User: A phenylalanine sits in a loop between two strands of this target, an HTH iclR-type domain-containing protein from a Candidatus Bathyarchaeota archaeon. Which edits help a nanobody bind there?

Target: MIKRRNIWRELEVGFGGGSKFRILLHLALHHKEAHTKYSLVRATGLRTPTVGEYLRTLVKLGWVKEYPFTPRTYQINIDHIVVKCFIDFLEKIKNIKGLATQ

Starting nanobody: QVQLQESGGGLVQAGGSLRLSCAVSGSTLRPYNMGWYRQAPGKQREFVASIARKGKTDYRDSVKGRFTISRDNAKNTVYLQMNSLKPEDTAVYYCNALIESPSDPGRYINYWGQGTQVTVSS

Advisor: Every structure and outcome here is computed, with no lab measurement behind it. Numbering runs sequentially along each chain, not by an antibody scheme. That residue is the target's Phe69. At the start, the binder's framework Phe47 rests against it, while the binder's CDR3 loop forms backbone hydrogen bonds with target Ala34 and Thr36. Each trial edits the best binder so far, the parent.

User: In what direction, if any, would Asp58→Asn in CDR2, with Leu98→Phe and Tyr108→Leu in CDR3, move binding?

Advisor: Downward, in the prediction, so the parent stays. Tyr108 normally lies against target Ala34, Thr36, Pro71 and Thr73, Leu98 grazes target Pro71, and Asp58 has no stable partner. The variant cannot be placed reliably, so its contacts offer no explanation.

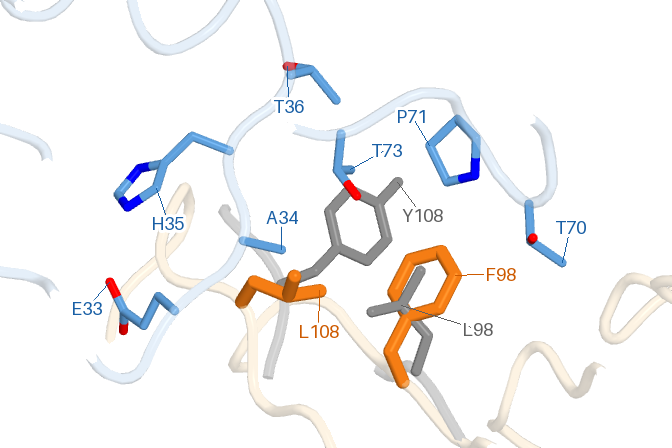
Tyr108→Leu and Leu98→Phe near target Ala34, Thr36 and Pro71, with the variant overlaid on the parent's pose, old side chains gray, new ones orange and target residues blue. Each close-up shows one of several predicted models, with close polar atoms joined by dashes; the description keeps to bonds found in a majority of the models.

User: Would Ile109→Lys in CDR3 disrupt binding?

Advisor: No, it is predicted to enhance binding, and this becomes the parent. Both side chains only brush target Glu33. A positive charge near that acid may help, but no salt bridge appears to confirm it.

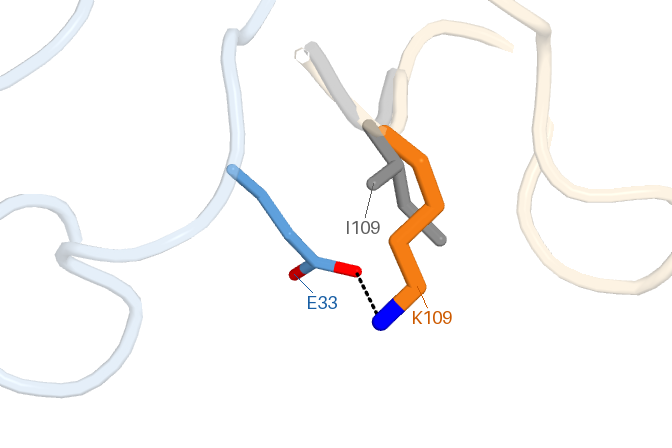
Ile109→Lys beside target Glu33.

User: Does a variant with Leu98→Phe, Asp104→Tyr and Tyr108→Leu, all in CDR3, bind less well than the parent?

Advisor: Yes, far less well by prediction. In the parent, Leu98 meets target Phe69, Tyr108 covers the patch around target Pro71, and Asp104 has no lasting contact. Again no dependable pose emerges. The edits shared with the first trial are suspects, but neither is isolated.

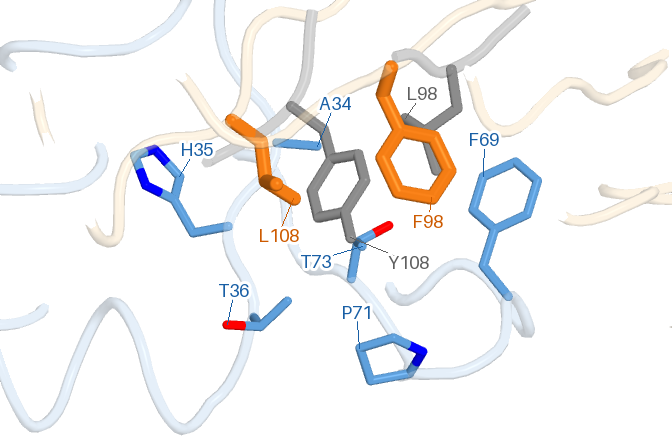
Tyr108→Leu and Leu98→Phe near target Ala34, Phe69, Pro71 and Thr73.

User: Where do Asn96→Arg and Asn110→Ile, toward either end of CDR3, land the binder relative to the parent?

Advisor: Above it, as modelled, and both carry forward. Position 110 trades a hydrogen bond to target Gln75 for contact with target Tyr67, whose ring plausibly suits a nonpolar neighbour. Arg96 skims target Tyr67, Phe69 and Thr70, where asparagine skimmed only Phe69. Binder Asn33 also settles against Thr70. Either edit could be responsible.

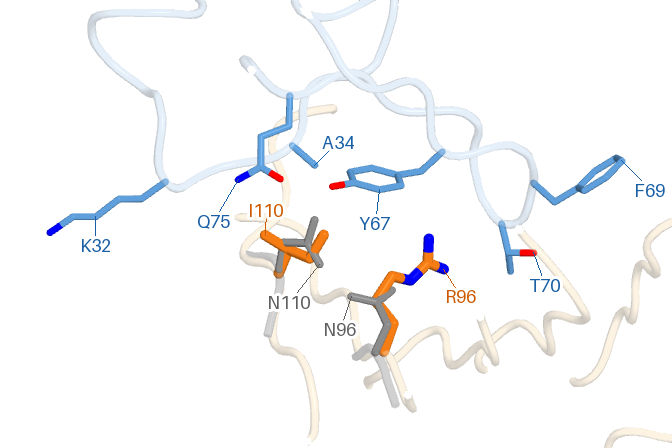
Asn110→Ile and Asn96→Arg near target Tyr67, Phe69, Thr70 and Gln75.

User: Do Arg96→Gly and Pro105→Gly in CDR3 disrupt association with the target?

Advisor: Yes, predicted association suffers, and both are dropped. Position 105 keeps its backbone hydrogen bond to target Arg42, but Gly96 only grazes target Phe69. Binder Tyr37 and Leu98 gain contact with Phe69 as Phe47 loses it, and binder Ser50 loses its bond to target Thr70. The glycines may leave the loop too flexible.

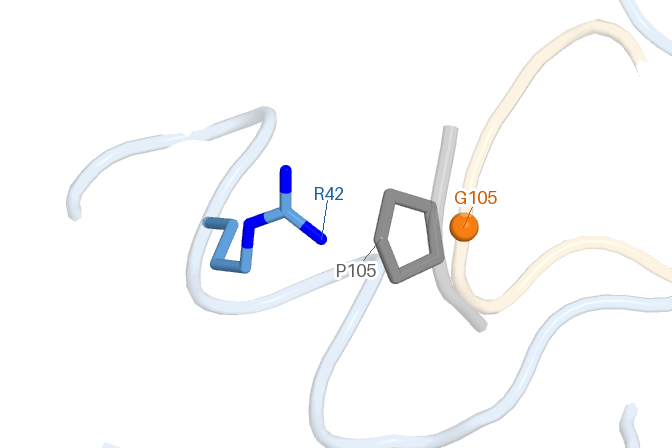
Pro105→Gly beside target Arg42.

User: Weaker or stronger: the binder with Tyr59→Gln in CDR2 and Gly106→Glu in CDR3?

Advisor: Much weaker, the prediction says. Position 59 stays out of steady contact. Glu106 keeps glycine's backbone bonds to target Thr36, adds a side-chain bond there, and presses against target Tyr38 and Ser39. However, binder Asn33 loses its hydrogen bond to the backbone of target Thr70. A side chain at 106 may push the binder out of position.

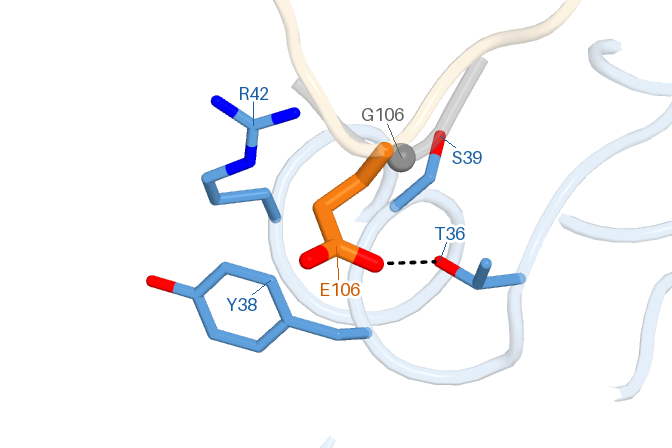
Gly106→Glu near target Thr36, Tyr38 and Ser39.

User: Which way, if any, would Asp58→Asn in CDR2 and Asp104→His in CDR3 move binding?

Advisor: Upward, by prediction, giving a new parent. Asn58 keeps the contact that aspartate has with target Phe69 in the outgoing parent and adds a hydrogen bond to target Thr70. Binder Arg96 gains a bond to the Phe69 backbone. His104 gives up a salt bridge with target Arg42, so that pairing seems dispensable, although the edits' contributions cannot be separated.

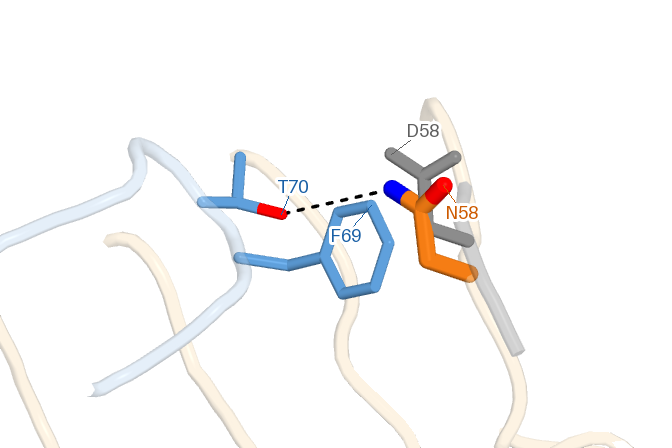
Asp58→Asn beside target Phe69 and Thr70.

User: Would Leu98→Phe with Tyr108→Phe disrupt binding?

Advisor: Yes, predicted binding is badly disrupted. Phe108, lacking the hydroxyl, keeps the backbone bond to target Ala34 but loses touch with target Thr36. Phe98, like leucine, makes only glancing contacts. Binder Asn33 lets go of target Thr70, and binder Tyr37 shifts from target Tyr67 to Phe69, suggesting the binder sits differently.

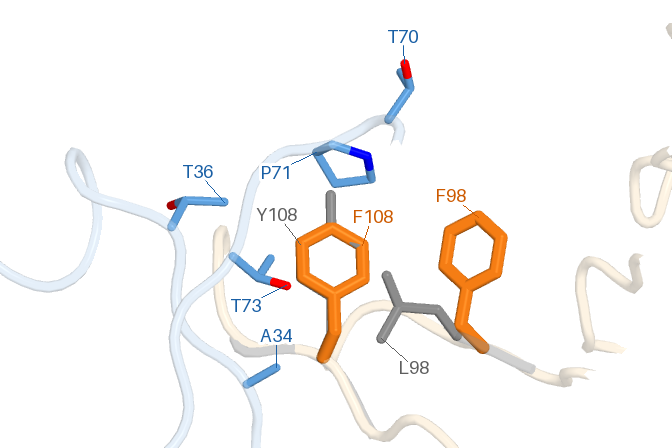
Tyr108→Phe and Leu98→Phe near target Ala34, Thr36, Thr70 and Pro71.

User: Does the variant with Leu98→Phe and Lys109→Ser bind less well than the parent?

Advisor: Yes, its modelled binding is far poorer. Ser109 brushes target Glu33, where lysine has no steady contact in this parent. Phe98 now leans on target Phe69, but binder Asn33 and Ser50 both lose hydrogen bonds to target Thr70. The larger ring may gain its contact at their expense.

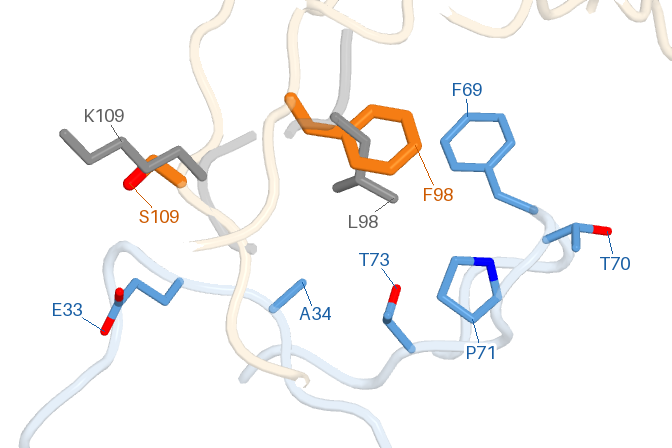
Leu98→Phe and Lys109→Ser near target Glu33, Phe69 and Thr70.

User: Where does Leu98→Phe with Ser101→Leu, also in CDR3, land relative to the parent?

Advisor: Far below it, in the prediction. Leu101 reaches target Glu33, which serine does not, and Phe98 rests on target Pro71. Once more, binder Asn33 loses target Thr70. That loss accompanies Phe98 with different companion edits, which suggests the ring is too bulky here.

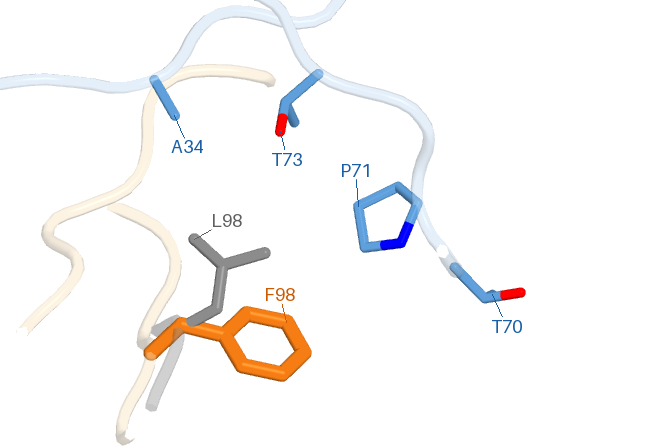
Leu98→Phe near target Thr70, Pro71 and Thr73.

User: Do Arg96→Ile, Ser101→Leu and Lys109→Ser together disrupt association?

Advisor: No, they are predicted to promote it, and this becomes the parent. Ile96 exchanges a hydrogen bond to the backbone of target Phe69 for nonpolar contact with that ring and target Tyr67. Leu101 meets target Glu33, while Ser109 has no steady partner. Binder Tyr37 and Ser50 close on Phe69 as Asn58 leaves it, and Ser50 moves its hydrogen bond from target Thr70 to the backbone of target Pro68. No single edit earns the credit, but seeing Leu101 and Ser109 tolerated strengthens the case against Phe98.

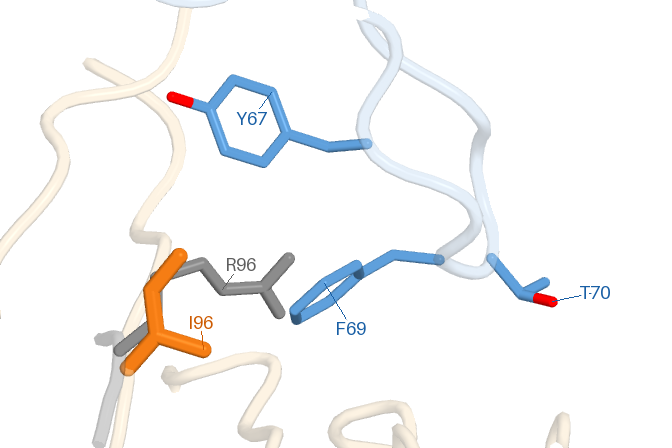
Arg96→Ile beside target Tyr67, Phe69 and Thr70.

User: Weaker or stronger: the binder with Gly106→Leu and Ile110→Leu?

Advisor: Far weaker, as computed. Leu106 retains the backbone bonds and adds contact with target Thr36 and Tyr38. Leu110 keeps isoleucine's partners and adds target Glu33. Binder Ala52 loses target Thr70, however. As with glutamate, bulk at 106 may displace the binder, though the edit at 110 could contribute.

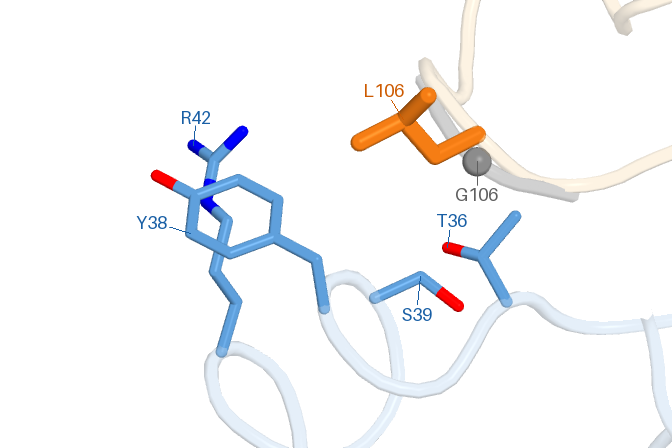
Gly106→Leu near target Thr36, Tyr38 and Ser39.

User: In what direction would Tyr108→Trp and Ile110→Phe move binding, if at all?

Advisor: Steeply downward, by prediction. Trp108 keeps tyrosine's contacts with target Ala34, Pro71 and Thr73. Phe110 touches only target Gln75, giving up Ala34 and Tyr67, and binder Ala52 leaves target Thr70. The larger rings may not fit together, or a compact side chain may simply suit 110 better.

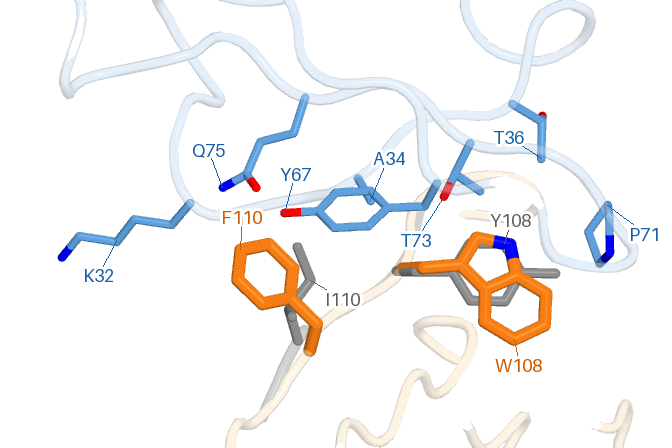
Tyr108→Trp and Ile110→Phe near target Ala34, Tyr67, Pro71 and Gln75.

User: Would Leu98→Val alone disrupt binding?

Advisor: Yes, predicted binding falls. Valine still touches target Phe69, as leucine does, but binder Ala52 and Asn58 lose target Thr70, and binder Ile110 loses target Gln75. With phenylalanine apparently too large and valine perhaps too short, leucine seems the right size to support the surrounding contacts.

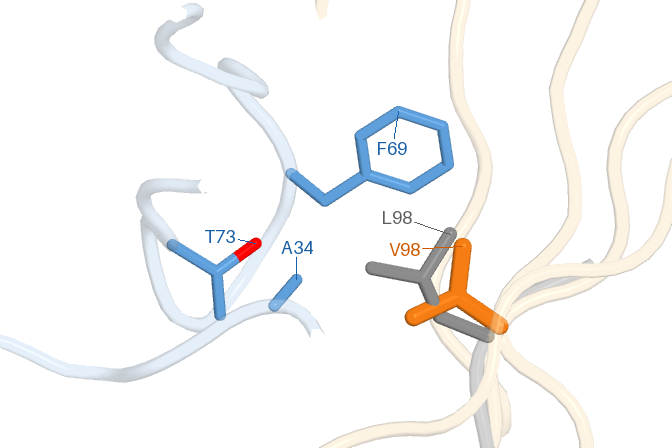
Leu98→Val near target Ala34, Phe69 and Thr73.

User: Does the variant with Leu98→Asp and Gly106→His bind less well than the parent?

Advisor: Yes, much less well in the prediction. Asp98 stays against target Phe69, putting a charge beside a nonpolar ring. His106 presses on target Thr36 and Ser39 and loses the backbone bond to Ser39. Binder Tyr37 and Phe47 both come off Phe69. Either edit could account for the drop.

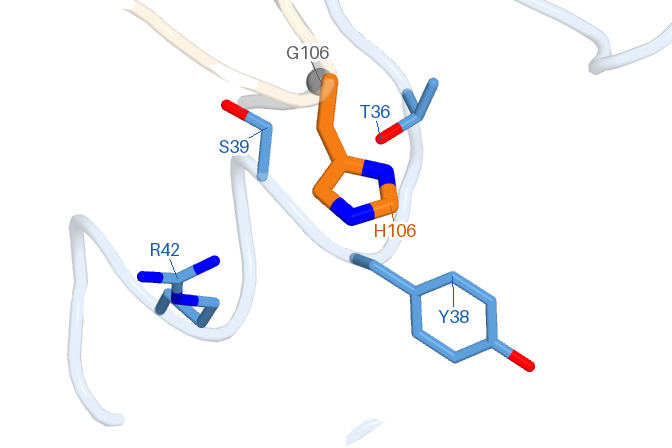
Gly106→His near target Thr36, Tyr38 and Ser39.

User: Where do Asn58→Asp, Tyr108→Phe and Ile110→Asn land the binder relative to the parent?

Advisor: Below it, as modelled. Asp58 still bonds to target Thr70, and Phe108 keeps tyrosine's partners. Asn110 replaces nonpolar contact with target Ala34, Tyr67 and Gln75 by hydrogen bonds to Tyr67 and Gln75, while binder Ala52 loses Thr70. Polar bonds may be a poor exchange at 110, though the other edits are not cleared.

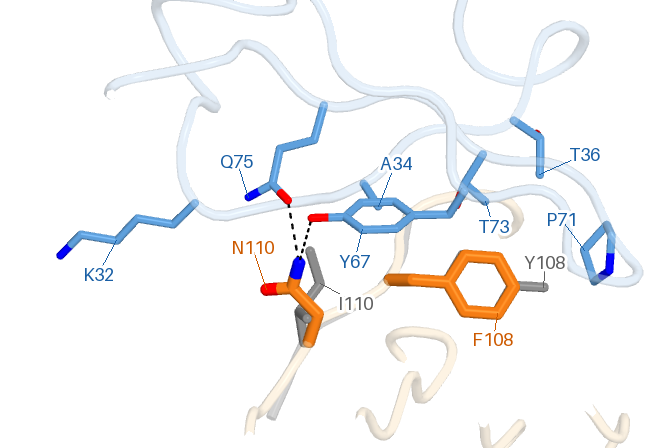
Tyr108→Phe and Ile110→Asn near target Ala34, Tyr67, Pro71 and Gln75.

User: Do Leu101→Arg and Tyr108→Gly disrupt association?

Advisor: Yes, severely, the prediction indicates. Gly108 loses the backbone bond to target Ala34 and all of the ring's contacts, merely grazing target Lys32. Arg101 loses leucine's contact with target Glu33 despite their opposite charges. Binder Tyr37 and Phe47 leave target Phe69, so the tyrosine may help position the whole binder.

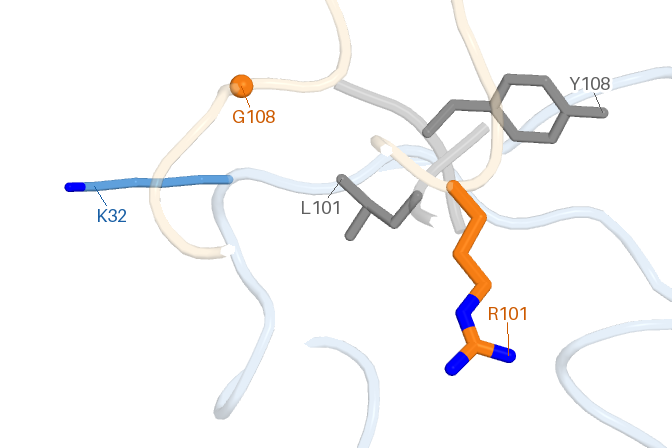
Tyr108→Gly and Leu101→Arg with target Lys32, the parent overlaid on the variant's pose.

User: Weaker or stronger: the binder with Ile96→Ala and Gly106→Ser?

Advisor: Much weaker, by prediction. Ala96 keeps target Phe69 but no longer reaches target Tyr67, which binder Trp112 now touches. Ser106 preserves the backbone bonds and adds contact with target Thr36 and Ser39. Binder Phe47, Lys56 and Ile110 lose target Phe69, Thr70 and Ala34, respectively. Even serine may be too large at 106, but shrinking 96 could also explain this.

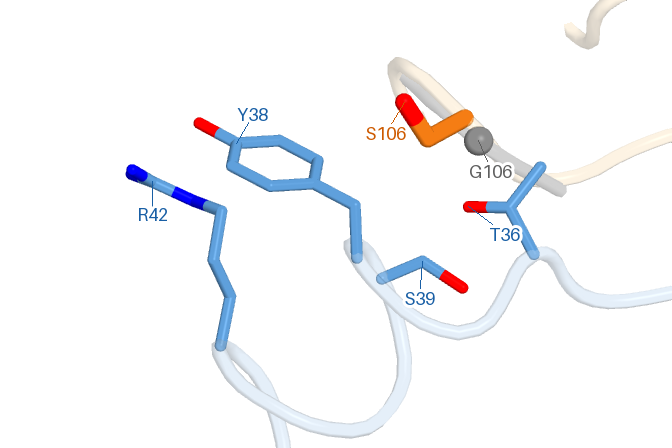
Gly106→Ser near target Thr36, Tyr38 and Ser39.

User: Which design is best overall, and what does this target want?

Advisor: The best is the parent from the eleventh trial, with a confidently modelled interface and predicted binding far better than the start. Its net edits are Asp58→Asn, Asn96→Ile, Ser101→Leu, Asp104→His, Ile109→Ser and Asn110→Ile.

Final nanobody: QVQLQESGGGLVQAGGSLRLSCAVSGSTLRPYNMGWYRQAPGKQREFVASIARKGKTNYRDSVKGRFTISRDNAKNTVYLQMNSLKPEDTAVYYCIALIELPSHPGRYSIYWGQGTQVTVSS

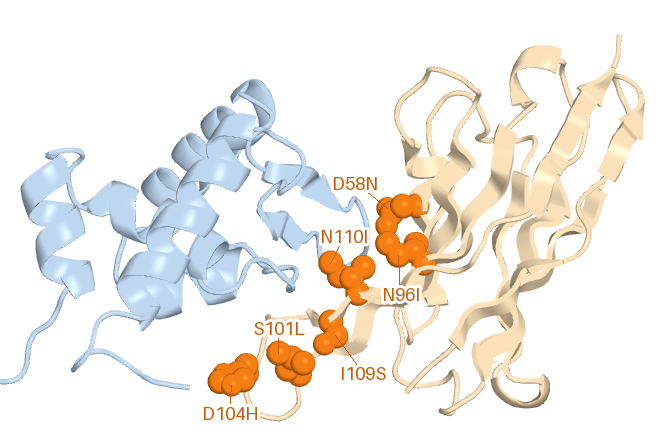
The whole final complex, with the target pale blue, the binder pale orange and side chains that differ from the start as orange spheres.

The predictions favor a nonpolar cradle for target Tyr67 and Phe69, made from the binder's aromatic Tyr37 and Phe47 and medium-sized Ile96, Leu98 and Ile110. Alongside it, they favor small polar groups, with binder Asn33 and Asn58 bonding to target Thr70 and binder Ser50 to the backbone of target Pro68.

In CDR3, they favor keeping Gly106, whose backbone bonds to target Thr36 and Ser39, and Tyr108, which bonds to target Ala34 and lies over Pro71 and Thr73. Binder Arg107, never edited, supplies a salt bridge to target Glu33 and a hydrogen bond to target His30.

They weigh against any side chain at 106, replacing Tyr108, a larger, smaller or charged residue at 98, and a tiny one at 96, though most of that evidence comes from combined edits. Above all, they disfavor adding local contacts at the cost of the hold on target Phe69 and Thr70.